The target was a DUF402 domain-containing protein from Bacillota.

Target sequence: MKEKIKVNRNCVNAKIQAHILSEPEMRKIGFTDHAKDNWYFCRMLRFPKKKLYRDFDVSFSVTIPKNRDDIRIDVLDEAFLQPYDYQRILSDHPDHETALIVQEQVEKWMTYLQEGGVLSGHIRGEYI

Starting binder sequence: SLSKEEAKEKFLELKMIFRYRKDAESLKKEVKSNPKLLKKIEEIKEKLKGTKAGKIVERMLKFLLSN

Predicted complex (target, then binder):
């Protein structure tokens, strides 16, 4: 189970489970399946208009394979195409404004997906 | 009709698809028989023209249209 979840360092809890709903329900929640093998949920995080970086973009995505019992959750720094490790940043700098905004929005989307019935388990805390 | 923010989110979907070789090859097959899908990807390129993302979509389109 843990080896099947290939997430960035922000998602280390193997107790998150995915539940694939009907196609209309998955699409209503915001998933797409353009490549037919996976359901994708992809969002760019929103920052106040006074952003610290002109090119700073952070994304949140969930990939759910249709035929495998695993899930991928990514929080990525899109300017450098690498994980945005907001949990480590906050460990070192608890008042880091951008990382706090990322944490808040990741928790918002994880909660939204849990309330929609697609995710269950421990969706807050350690993996954020 | 497509806002810049919507184009960025659709670009993110394309990036996730292109992370997986099988998914990118499947999209390539689908694009060849689905002009509406090709047009949607071309709209993303146009909306993001002049950015790094737009250049990446341009390369994705070259792959999708290649033999």
């Amino acid at each position: 189970m843990k080896e099947k979840i290939k997430v960035n360092r922000n998602c280390v809890n193997a107790k998150i489970q995915a539940h694939i709903l009907s196609e209309p329900e998955m699409r209503k929640i915001g998933f797409t399946d353009h490549a037919k093998d996976n359901w994708y949920f992809c969002r760019m995080l929103r920052f106040p208009k006074k952003k610290l970086y002109r090119d700073f973009d952070v994304s949140f995505s969930v990939t759910i394979p249709k035929n495998r019992d695993d899930i991928r959750i990514d929080v990525l720094d899109e300017a450098f195409l690498q994980p945005y490790d907001y949990q480590r940043i906050l460990s070192d700098h608890p008042d880091h404004e951008t990382a706090l905004i990322v944490q808040e929005q990741v928790e918002k989307w994880m909660t939204y997906l849990q309330e929609g019935g697609v995710l269950s388990g421990h969706i807050r805390g350690e993996y954020i | 009709s497509l806002s810049k923010e919507e184009a960025k989110e659709k670009f993110l979907e394309l990036k996730m698809i292109f992370r997986y070789r099988k998914d990118a090859e499947s999209l390539k097959k689908e694009v060849k028989s689905n002009p509406k899908l090709l047009k949607k990807i071309e709209e993303i390129k146009e909306k993001l023209k002049g950015t790094k993302a737009g250049k990446i979509v341009e390369r994705m389109l070259k792959f999708l249209l290649s033999n």

All structures and binding effects described here were predicted computationally, and none was measured experimentally.

## Round 1: Y20D and L37F

Together, Y20D and L37F improved predicted binding and gave the new working design. The starting binder had no reliable placement on the target, whereas the variant rested F37, in helix 3, against target H34, a plausible pairing of aromatic rings. The binder's loop residue D20 made no consistent contact.

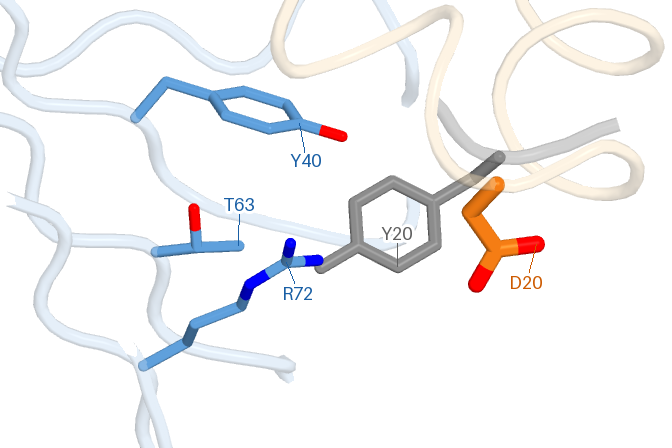
Y20D near target Y40, T63 and R72, with the old side chain gray, the new one orange and target residues blue. Only one of the repeated predictions is pictured each time, with dashes for its possible hydrogen bonds; some don't hold up in repeat predictions, and the text doesn't count them.

## Round 2: E5W

The E5W variant was judged strongly beneficial to predicted binding and was kept. In binder helix 1, a salt bridge to target R46 gave way to packing against target M44, L45 and R46. The broad indole probably covered this partly nonpolar patch better than glutamate. Binder D20 also gained a hydrogen bond to target N38.

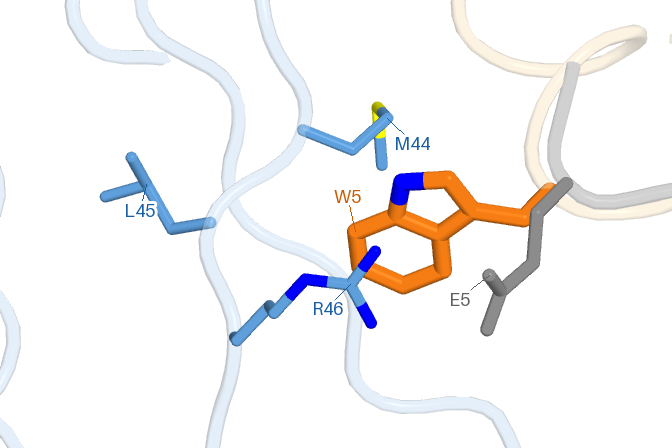
E5W beside target M44, L45 and R46.

## Round 3: K8T, R19P and D23G

With K8T, R19P and D23G, predicted binding was far weaker, and the variant was discarded. It could not be placed reliably. Binder K8 and R19 had formed salt bridges with target D57 and D74, respectively, and binder D23 had hydrogen-bonded to target D37, N38 and Y40. Proline may also have distorted helix 1.

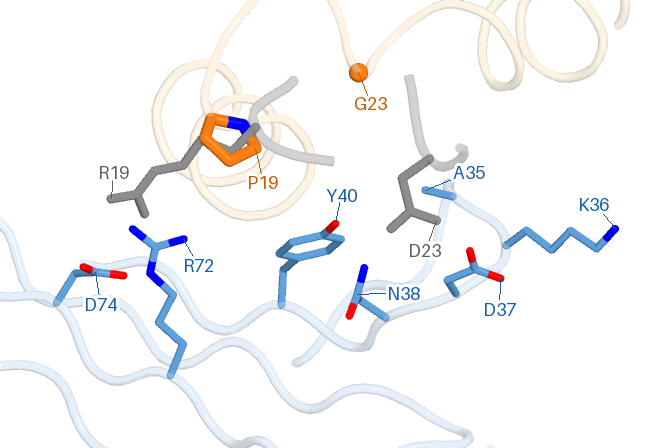
D23G and R19P laid onto the earlier pose, near target D37, N38, Y40, R72 and D74.

## Round 4: L12K and R19L

The pair L12K and R19L greatly worsened predicted binding and was dropped. Again, no dependable pose emerged. Lysine put a charge where binder L12 had packed against target C42, R43 and S59, while leucine could not keep the salt bridge to target D74. Either could have been responsible.

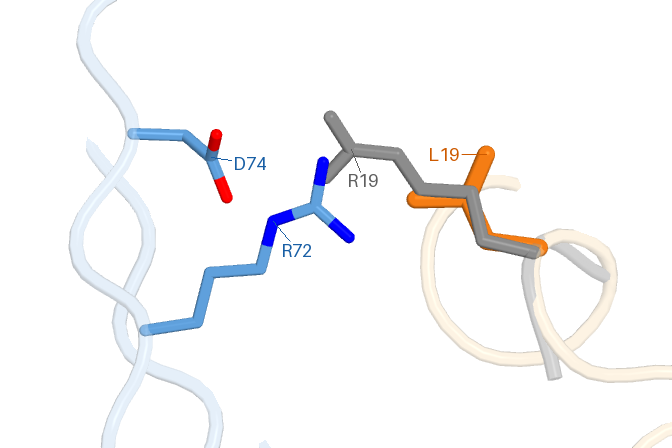
R19L laid onto the earlier pose, near target R72 and D74.

## Round 5: A53M

For A53M, in helix 4, the predicted effect was strongly detrimental, so alanine stayed. Methionine reached target D57 and E78, where alanine had no regular partner. A nonpolar chain may have suited these acids poorly, and hydrogen bonds to target T32, D37 and N38 disappeared elsewhere.

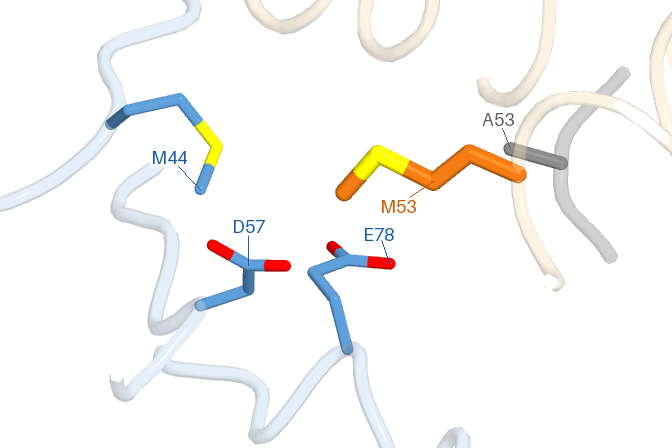
A53M near target M44, D57 and E78.

## Round 6: K15Y, M16F and K40E

With K15Y, M16F and K40E, modelled binding improved, and all three were carried forward. Binder position 15 exchanged a salt bridge with target E78 for packing against target L81. Binder F16 kept methionine's contacts with target Y40 and S61 and added C42, D74 and L76, suggesting that a ring covered these strands better. In helix 3, binder E40 gained a hydrogen bond to target H34. The individual contributions were not separated.

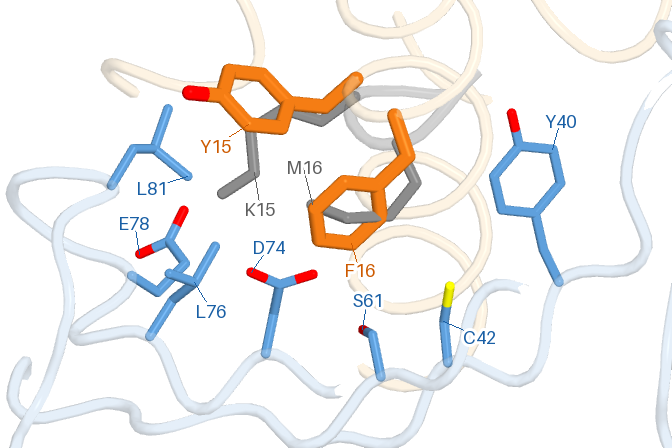
M16F and K15Y with target Y40, C42, S61, D74, L76, E78 and L81.

## Round 7: K52L

The replacement K52L left predicted binding about the same and was not adopted. In helix 4, lysine had only grazed target A79, while leucine lay against target F80 and L81. The added packing brought no evident benefit.

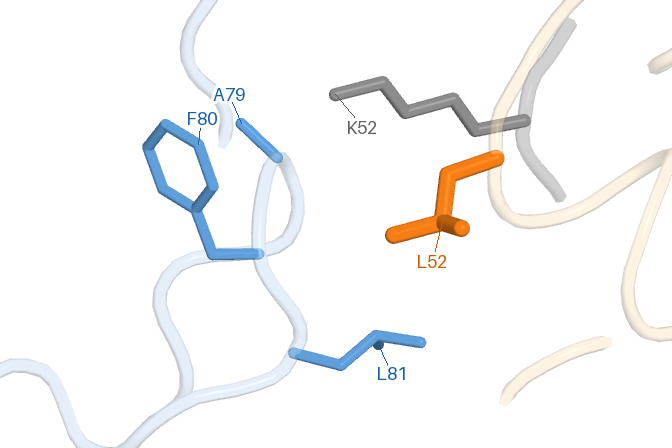
K52L beside target A79, F80 and L81.

## Round 8: I17F and E30N

The variant with I17F and E30N was judged strongly detrimental to predicted binding and was set aside. Binder F17 kept target A35 but lost Y40, perhaps because the ring fitted less well than isoleucine. In helix 2, binder N30 lost glutamate's contact with target A35 and its hydrogen bond to the K36 backbone.

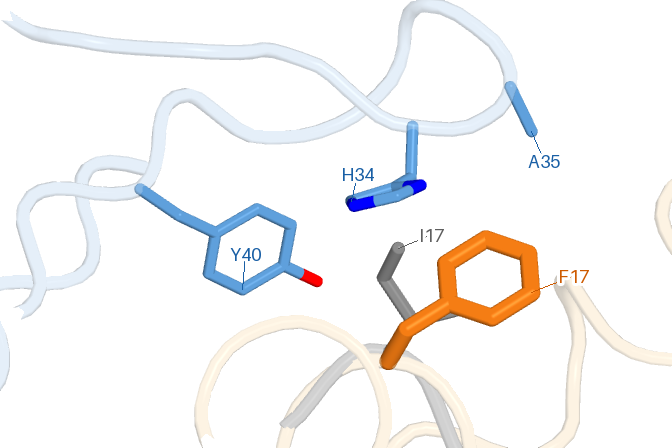
I17F near target H34, A35 and Y40.

## Round 9: I17E, R19Y and K22N

With I17E, R19Y and K22N, computed binding was far weaker, and the working design stood. The pose shifted, with binder E17 taking over from binder E13 in bonding to the target H34 backbone. Binder Y19 lost arginine's links to target T63 and D74, a likely cost. Binder K22 had only brushed target D37, and asparagine found no lasting partner.

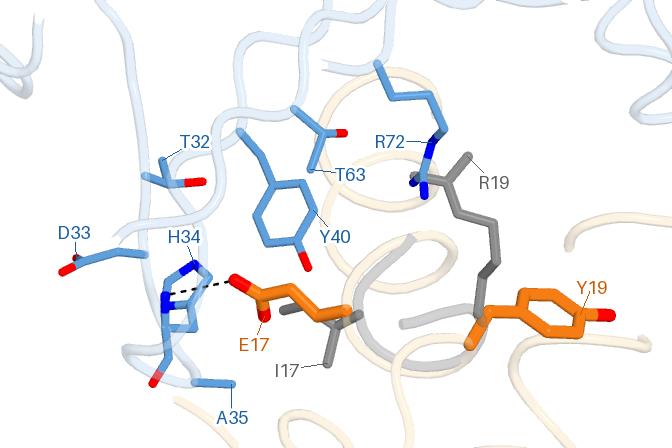
I17E and R19Y near target H34, A35, Y40, T63 and R72.

## Round 10: A53T

Introducing A53T made little difference to predicted binding, and it was not kept. Neither residue consistently touched the target. Unlike methionine, threonine was perhaps small enough to leave the interface undisturbed.

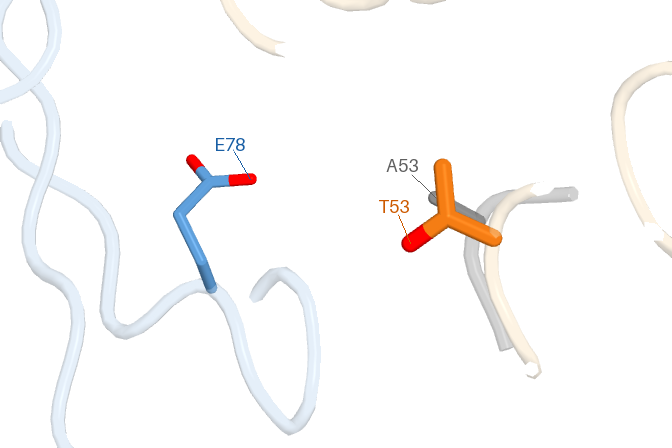
A53T near target E78.

## Round 11: D20F and F37R

For D20F with F37R, the predicted verdict was strongly detrimental, and both were dropped. By now binder D20 hydrogen-bonded to target N38 and Y40 and formed a salt bridge with R72. Phenylalanine offered only packing against target N38 and T63, probably a poor trade at this polar site. Binder R37 replaced ring packing against target H34 with a hydrogen bond.

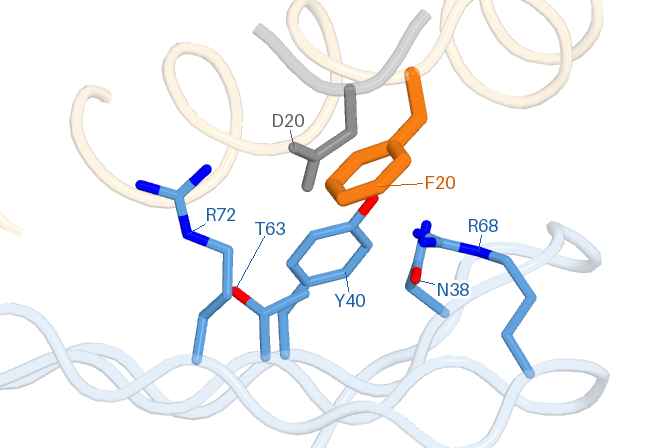
D20F with target N38, Y40, T63, R68 and R72.

## Round 12: E13F and F16Q

With E13F and F16Q, predicted binding fell sharply, and neither was retained. Binder F13 packed against target T32, Y40 and C42 but could not reproduce glutamate's hydrogen bonds to T32 and H34. Binder Q16 bonded to target R72 while losing contact with D74 and L76.

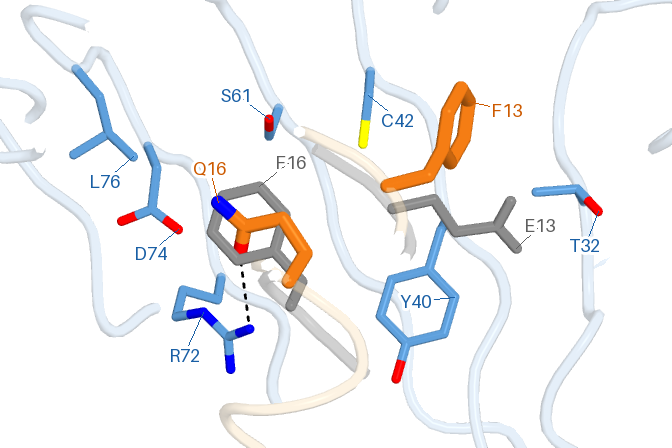
F16Q and E13F with target T32, Y40, C42, R72, D74 and L76.

## Round 13: D20S and F37Q

Combining D20S and F37Q worsened predicted binding, so the working design was unchanged. Serine bonded to target D37 in place of aspartate's partners N38, Y40 and R72, and glutamine scarcely reached target H34. As in round 11, the two positions could not be assessed separately.

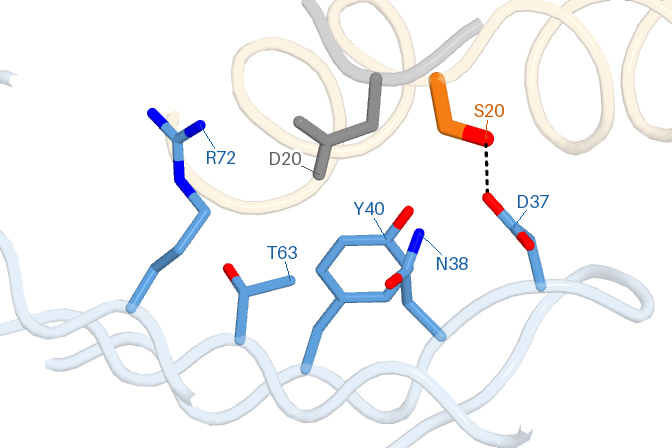
D20S with target D37, N38, Y40 and R72.

## Round 14: W5L and E13T

The variant with W5L and E13T was judged detrimental to modelled binding and was discarded. Leucine reached only M44 of tryptophan's target patch. Threonine touched target Y40 but lacked the hydrogen bonds to T32 and H34. Both smaller side chains apparently lacked reach.

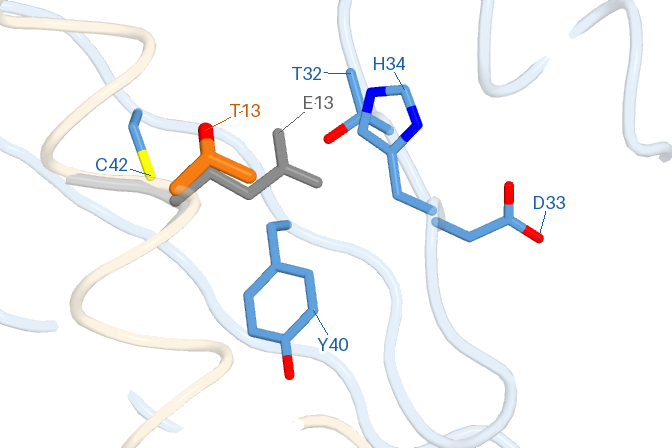
E13T near target T32, H34, Y40 and C42.

## Round 15: E30H and I56Y

With E30H and I56Y, predicted binding improved, and both entered the working design. Binder H30 packed against target K36 instead of bonding to its backbone. In helix 4, binder Y56 rested on target L81, which isoleucine had hardly reached. Binder Y15 also gained contact with target L76 and a hydrogen bond to the L81 backbone. These gains may have outweighed lost hydrogen bonds to target N38 and T63.

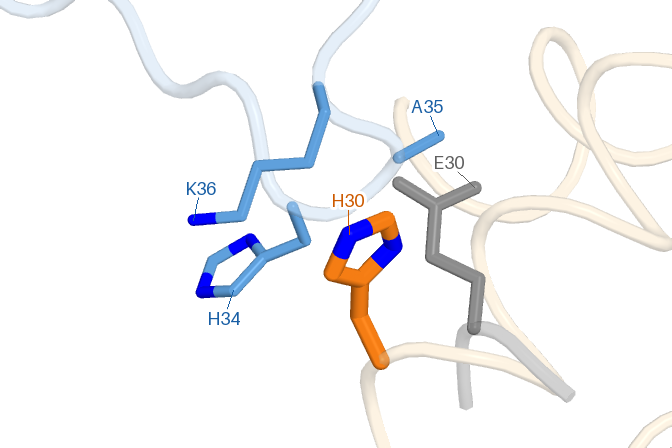
E30H beside target H34, A35 and K36.

## Round 16: F16N and S26I

The replacements F16N and S26I greatly weakened predicted binding and were not kept. Binder N16 touched target Y40 and bonded to S61 but lost D74 and L76. In helix 2, binder I26 traded serine's hydrogen bond to the target A35 backbone for packing along that loop.

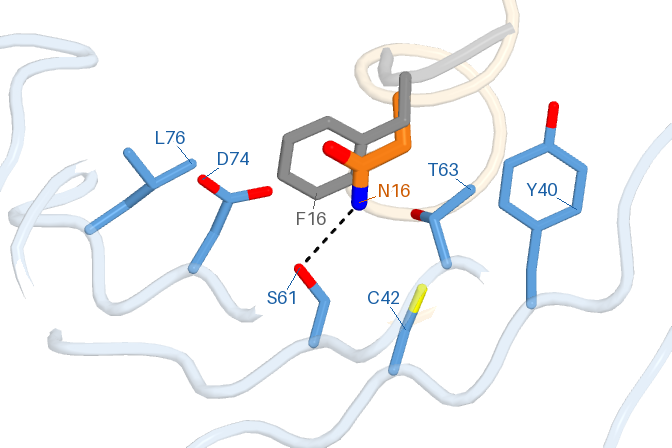
F16N with target Y40, S61, D74 and L76.

## Round 17: E13R and H30E

For E13R with H30E, the predicted effect was strongly detrimental, and the variant was dropped. Binder R13 lost the hydrogen bonds to target T32 and H34 and approached target R43, probably causing repulsion. The restored binder E30 merely skimmed target H34, giving up histidine's packing against K36.

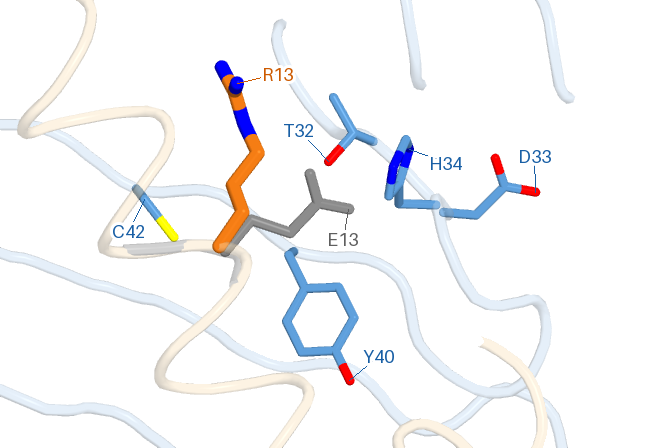
E13R near target T32, H34, Y40 and C42.

## Round 18: E9D and F16S

With E9D and F16S, computed binding was far weaker, and neither was adopted. The shorter binder D9 kept the hydrogen bond to the target M44 backbone but lost packing against R43 and M44. Binder S16 touched only target Y40. Reduced coverage by helix 1 was a plausible cause.

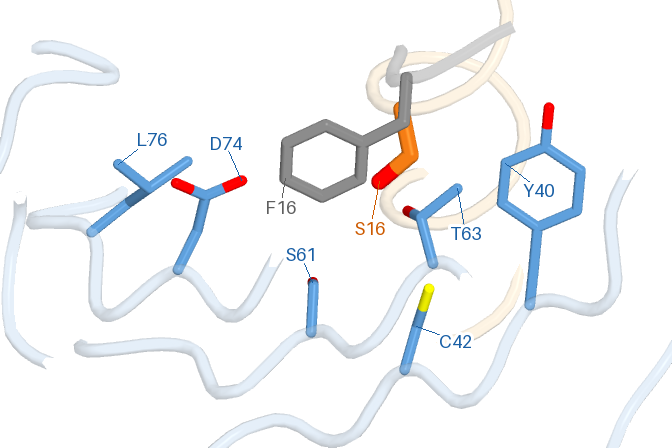
F16S with target Y40, S61, D74 and L76.

## Final design

The best design came from round 15 and was predicted to bind far better than the start. It carried E5W, K15Y, M16F, Y20D, E30H, L37F, K40E and I56Y.

Final binder sequence: SLSKWEAKEKFLELYFIFRDRKDAESLKKHVKSNPKFLKEIEEIKEKLKGTKAGKYVERMLKFLLSN

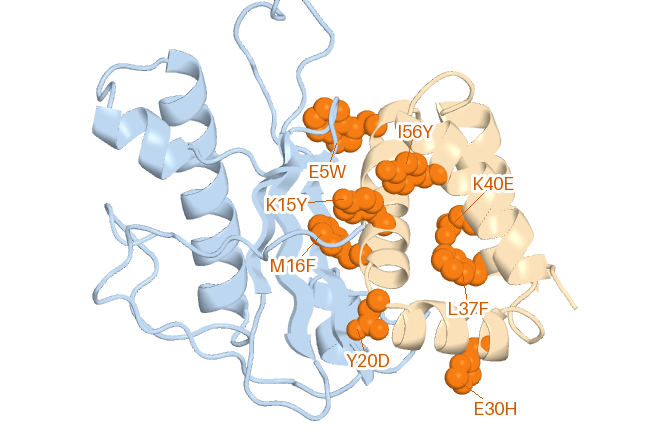
The final complex, with the target pale blue, the binder pale orange and side chains that differ from the start as orange spheres.

## What the predictions favored

The predictions favored a binder whose first helix laid large nonpolar side chains across the target's strands: W5 on target M44 to R46, L12 on target C42 and S59, Y15 on target L76 and L81, and F16 on target Y40, S61, D74 and L76. From other helices, binder H30, F37 and Y56 set rings against target K36, H34 and L81, respectively. Only the benefit of W5 was isolated by a single replacement.

Around this core, the favored designs kept a branched nonpolar I17 against target A35 and Y40, a long acidic E13 reaching target T32 and H34, and basic K8 and R19 opposite target D57 and D74. They also kept binder D20, although it had no steady contact in the final model.

Variants that shrank binder positions 5 or 16, put charge at 12 or 17, or replaced E13, R19, or D20 together with F37 were all predicted to bind less well, though each carried several replacements. Methionine at binder position 53 was unfavorable on its own. Overall, the predictions favored adding aromatic packing while preserving the main polar contacts, and disfavored packing gained at their expense.